Mutating a nanobody against a YCII-related domain

The target was a YCII-related domain-containing protein from Actinomycetes.

Target sequence: MPKYLVLFNQEWVPELTDDDVEAARQRTGPLIAEMEAAGVLICAGGLDDSPAVSVDATTGTPVFTDGPYAETKEHLGGFTAIDVPDLDAARYWGGRIAVACGWPQEVRRFQ

Starting nanobody, numbered sequentially rather than by an antibody scheme: QVQLQESGGGLVQPGGSLRLSCAASGTISKFAALGWYRQAPGKERELVASIGGTGTTLYAESVEGRFTISRDNVKNTLYLQMNSLKPEDTAMYYCRDFTSGSWGQGTQVTVSS

The predicted pose of the binder on its target:
Amino acid sequence: MPKYLVLFNQEWVPELTDDDVEAARQRTGPLIAEMEAAGVLICAGGLDDSPAVSVDATTGTPVFTDGPYAETKEHLGGFTAIDVPDLDAARYWGGRIAVACGWPQEVRRFQ
Amino acid sequence: QVQLQESGGGLVQPGGSLRLSCAASGTISKFAALGWYRQAPGKERELVASIGGTGTTLYAESVEGRFTISRDNVKNTLYLQMNSLKPEDTAMYYCRDFTSGSWGQGTQVTVSS
């Protein structure tokens, strides 16, 4: 079956109180479990605040730099990778994820 | 593999009600998400309502408050209760299992005086 990535960038998340964050976790946790039980979940995760490291090897040699890649304006915040029959099924789960999180999501197909 | 068969369509007056059923022949996981689509003449098929394995429901804006989706995992059957029907609800209605990707054959709903 095709694979899809449901993702959001950090910048799409509104300012949340600690209570708002906890409420979102209480909604998303059961949804992830439901998706796992339905056999559609590949993996999911939120990305934490730990310092990023970027690497550029366009010259043929890896060069590592502390922080996100320069020129990046939006930063990945989290994702859900799913294995579903088609785009309509991916839109369904993407919608469920967007409702549970409370912020926008983007659905993209794997090659 | 799941085979799906819709029933319960028919001709009703505006304001009337119908209850659609979708019987599955085969194993549907109780965790599978299920849905109802409709296709009116000359239009693309659209999702009308869906229900997840835990009972979470979603509705298209055009039917919210009028339609109710439900499932009976013992009978392996999906339902759509359609109330306050309008001529715009006239369409072929299809059920779907989002896990297997299976479709039913459809049942016609016609709302006309």

All structures here were modeled, and every statement about binding is a prediction from those models, not a measurement.

The G53V variant was predicted to underperform the starting design, our initial baseline. In CDR2, the backbone of G53 had hydrogen-bonded to the target's E34, but with valine the complex could not be modeled reliably. A branched side chain may have crowded that close approach.

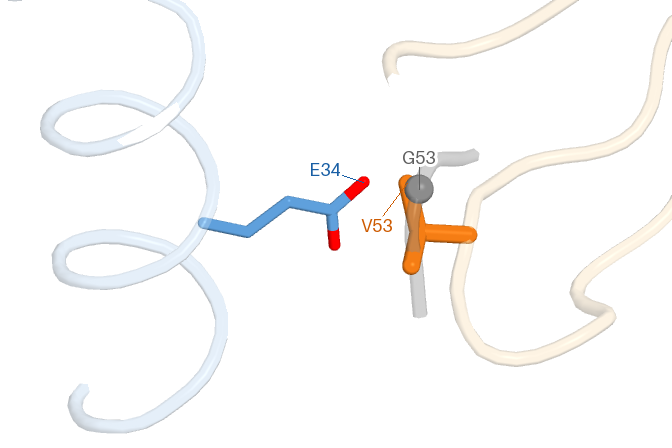
G53V beside target E34, with the old side chain in gray, the new one in orange and target residues in blue. Each close-up shows one of several predicted models, with close polar atoms joined by dashes; the text counts only contacts that most of the models share.

One would expect the S50Q and T56Q double variant to bind more weakly than the baseline. These CDR2 residues had rested against the target's helical Y92 and R96, respectively. The longer glutamines left no trustworthy pose, and either could have been responsible.

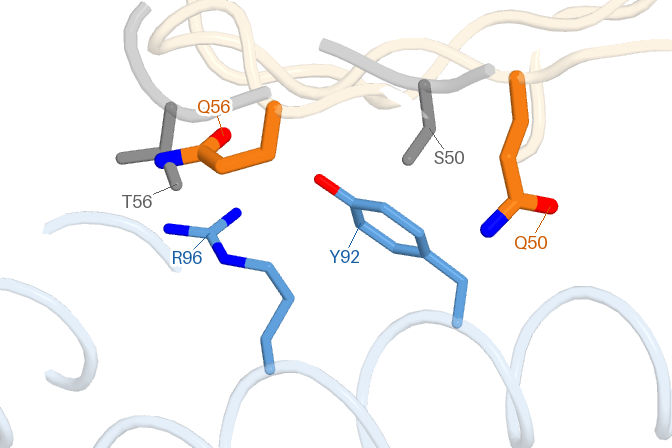
S50Q and T56Q with target Y92 and R96.

The T54G complex was predicted to hold about as tightly as the baseline. T54, in CDR2, had both hydrogen-bonded to and packed against target E34, which glycine only grazed. Those contacts apparently contributed little, and threonine stayed.

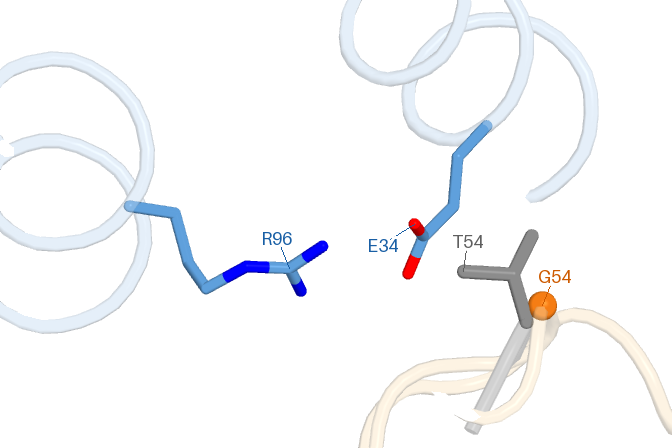
T54G with target E34 and R96.

The binder bearing S50R was expected to stick worse than the baseline. Exchanging the small serine against target Y92 for a long, charged arginine left the binding mode uncertain. Together with the earlier glutamine variant, this suggested limited room over the ring.

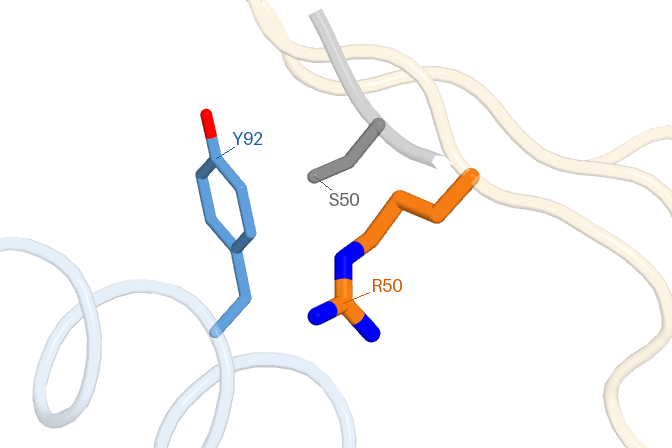
S50R beside target Y92.

The T99N variant outperformed the baseline in predicted binding. This CDR3 threonine had merely brushed the target's M1, A38 and P85, whereas asparagine made a hydrogen bond to the backbone of A38. Its amide reaches farther than a threonine hydroxyl, which probably explained the gain. T99N was carried forward.

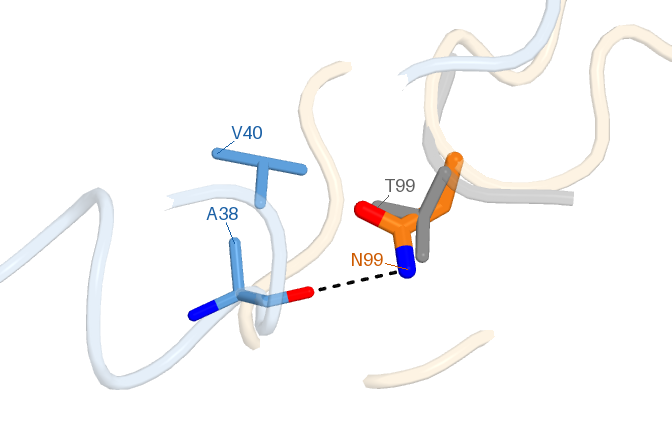
T99N with target A38 and V40.

With F31H, one would expect tighter binding than with the baseline. In CDR1, histidine lay against the target's helical A37 and A38 just as phenylalanine had, so the contacts did not explain the improvement. A smaller, more polar ring may have suited a partly exposed site. F31H joined the baseline.

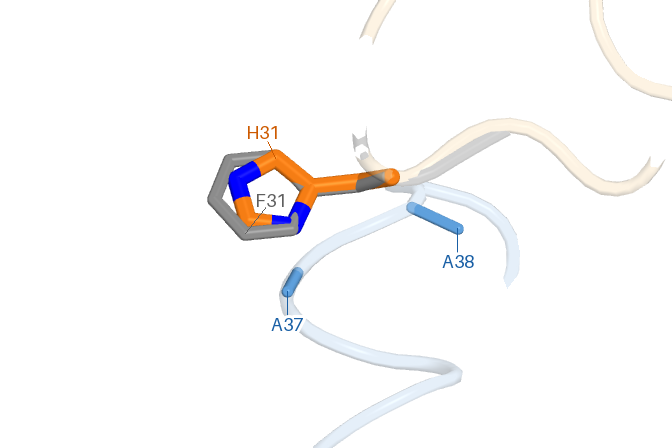
F31H with target A37 and A38.

The complex carrying L58W and F98M was predicted to be far weaker than the baseline. L58 in CDR2 had leaned on target R96, and F98 in CDR3 had covered target A89 and Y92. No credible pose emerged for the variant. The bulk of tryptophan, the loss of the phenylalanine ring, or both could have been the cause.

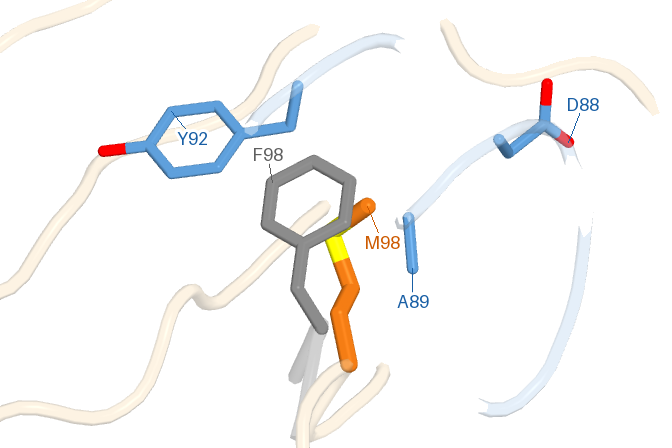
F98M with target D88, A89 and Y92.

The binder bearing G52D was expected to stick far worse than the baseline. G52, in CDR2, had sat just within reach of the target's E34, Y92 and R96, and with aspartate the binder could not be placed with confidence. Both crowding and repulsion from E34 were plausible.

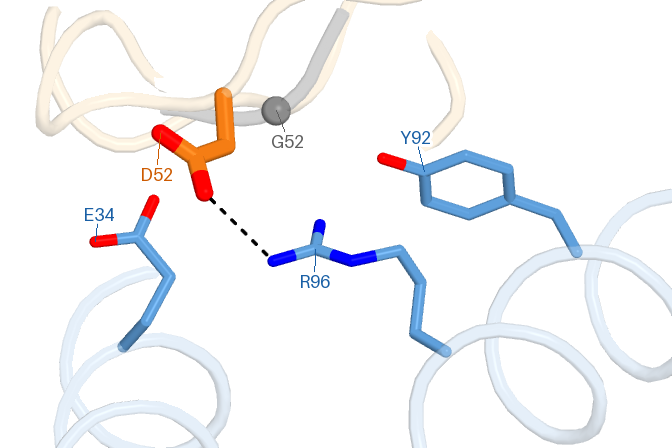
G52D with target E34, Y92 and R96.

The G52K variant fell far below the baseline in predicted binding, again without a dependable pose. Since opposite charges fared alike, the likelier explanation was that the glycine's slight contacts with target E34, Y92 and R96 marked a space too tight for these side chains, or that the loop needed glycine's backbone freedom.

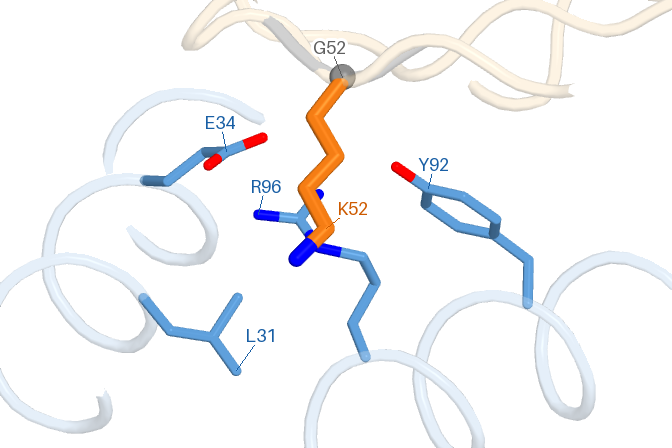
G52K laid onto the earlier design's pose, with target L31, E34, Y92 and R96.

One would expect G53H to bind far more weakly than the baseline. As with valine, the model no longer settled on a complex, so the backbone hydrogen bond to target E34 could not be confirmed. The ring was probably too bulky for this spot.

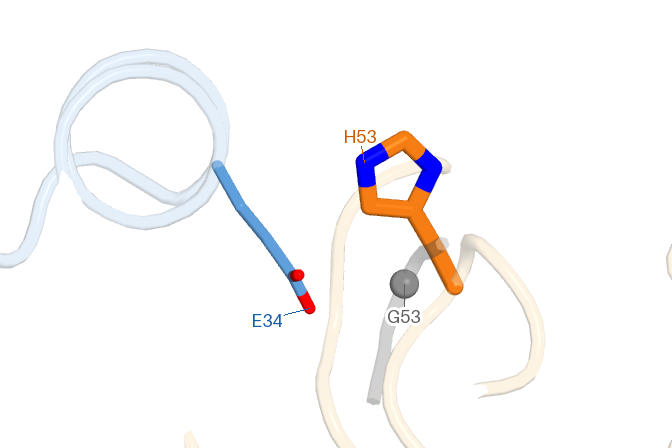
G53H beside target E34.

The T54V complex was modeled as about as tight as the baseline. Valine, shaped like threonine but lacking its hydroxyl, kept the packing against target E34 and gave up the hydrogen bond, while the binder's T56 gained one to target R96. As with glycine, the hydroxyl seemed dispensable, though T54 was retained.

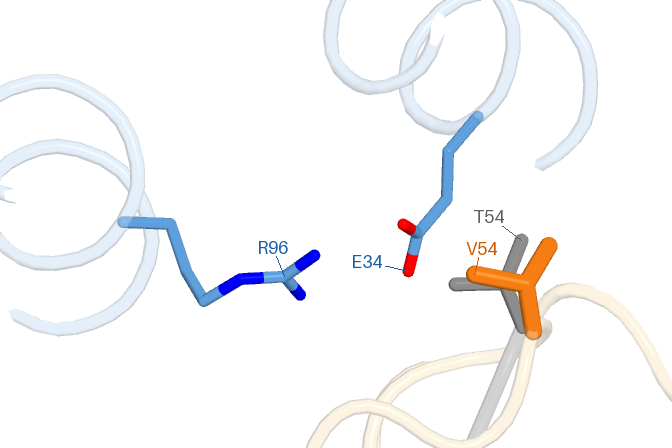
T54V with target E34 and R96.

The binder bearing G101P was predicted to stick far better than the baseline. This CDR3 glycine had hardly reached P85, in a target loop, whereas proline packed against it. The added nonpolar contact was a likely reason, perhaps helped by a stiffer CDR3. G101P was carried forward.

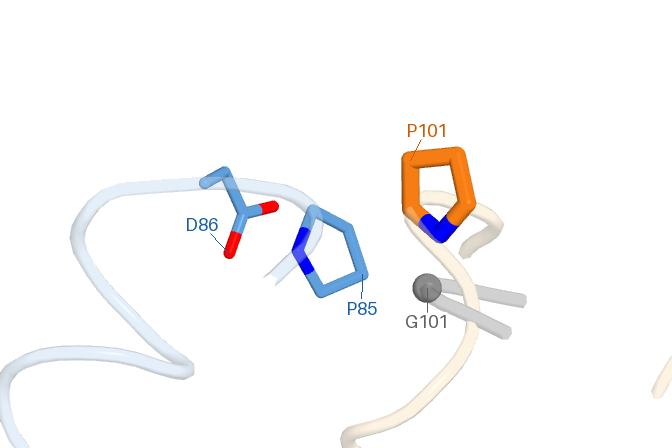
G101P with target P85 and D86.

The variant combining G53S and R96K outperformed the baseline in predicted binding. Serine preserved the backbone hydrogen bond to target E34, apparently fitting where valine and histidine had not. In CDR3, the binder's R96 had by now formed salt bridges with target D86 and D88, and lysine kept only the one to D86. The binder's F98 and framework Y37 came to pack against D88, while T54 stopped packing against E34. The shorter lysine may have allowed a closer fit around D88, but neither mutation was tested alone. Both entered the baseline.

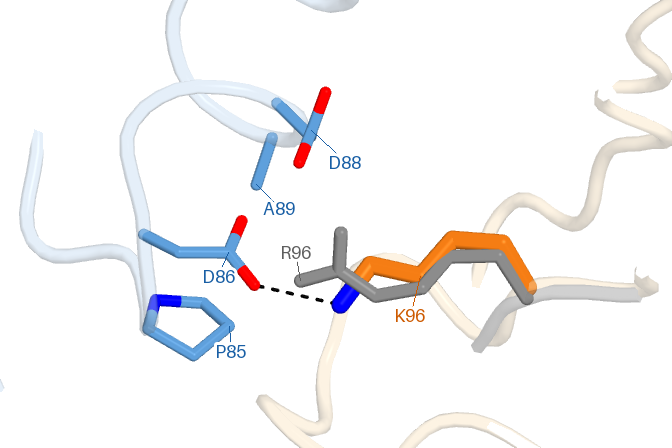
The binder's R96K with target P85, D86, D88 and A89.

One would expect S100G to bind more weakly than the baseline. Serine and glycine at this CDR3 position both skimmed target P85 and D86, and the binder's W103 even gained packing against target D88. The contacts therefore did not account for the loss, which may have reflected a floppier loop. Serine stayed.

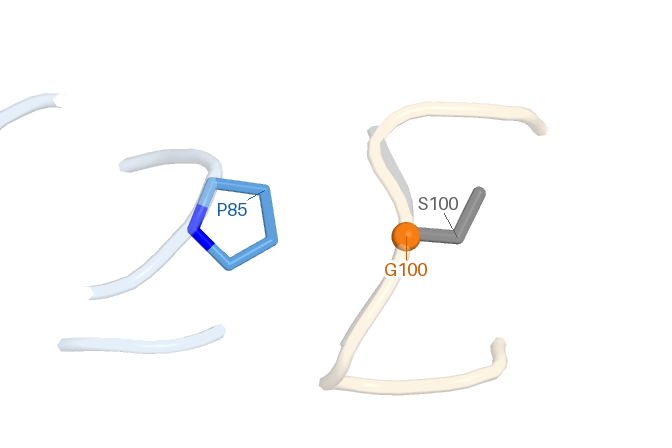
S100G beside target P85.

The F98Y complex was predicted to hold about as tightly as the baseline. Tyrosine covered target D88, A89 and Y92 as phenylalanine had, and the binder's T56 picked up a hydrogen bond to target R96. The ring seemed to matter more than the added hydroxyl, and F98 was kept.

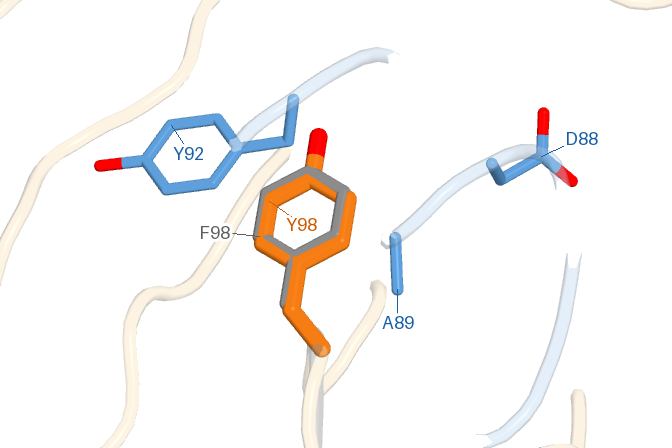
F98Y with target D88, A89 and Y92.

The binder bearing P101V was expected to stick about as well as the baseline. Valine packed against target P85 much as proline had, suggesting that the earlier gain came from a compact nonpolar side chain and did not require proline's ring. Proline remained.

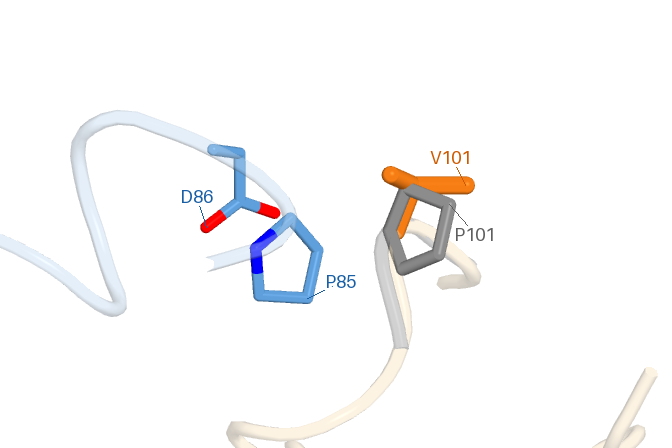
P101V with target P85 and D86.

The best design carried F31H, G53S, R96K, T99N and G101P. It had a confidently modeled interface and was predicted to bind far better than the starting nanobody.

Final sequence: QVQLQESGGGLVQPGGSLRLSCAASGTISKHAALGWYRQAPGKERELVASIGSTGTTLYAESVEGRFTISRDNVKNTLYLQMNSLKPEDTAMYYCKDFNSPSWGQGTQVTVSS

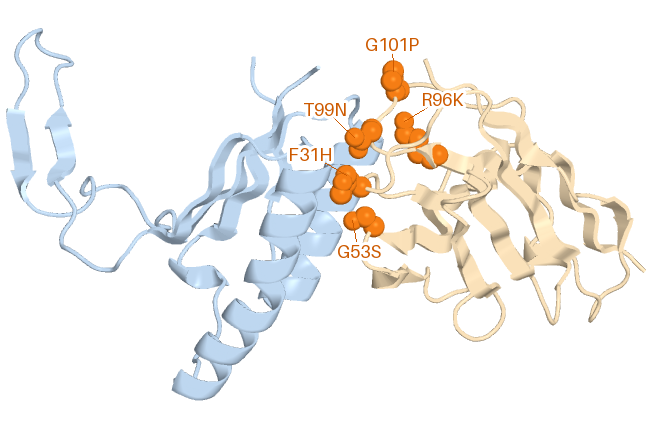
The whole final complex, with the target in pale blue, the binder in pale orange and side chains that differ from the start as orange spheres.

Against this target, the predictions favor a CDR3 with a compact nonpolar residue at 101, proline or valine, on target P85, and an asparagine at 99 reaching the backbone of target A38. They also support phenylalanine or tyrosine at 98 over target D88, A89 and Y92, and serine rather than glycine at 100. A positive charge at binder position 96 paired with target D86 in both forms tried, with lysine favored in combination with S53. In CDR1, histidine is preferred to phenylalanine at 31, against target A37, while the untested A33 sits on target Y92 and W93.

In CDR2, the predictions favor staying small: serine at 50 against target Y92, glycine at 52, and glycine or serine at 53, whose backbone bonds to target E34. Position 54 is more forgiving, accepting threonine, valine or glycine. The binder's T56 and L58 lie against target R96 and were changed only within double variants predicted to bind worse, so their individual needs remain open. The clearest thing to avoid is a bulky or charged side chain at 50 or 52, or a branched or aromatic one at 53.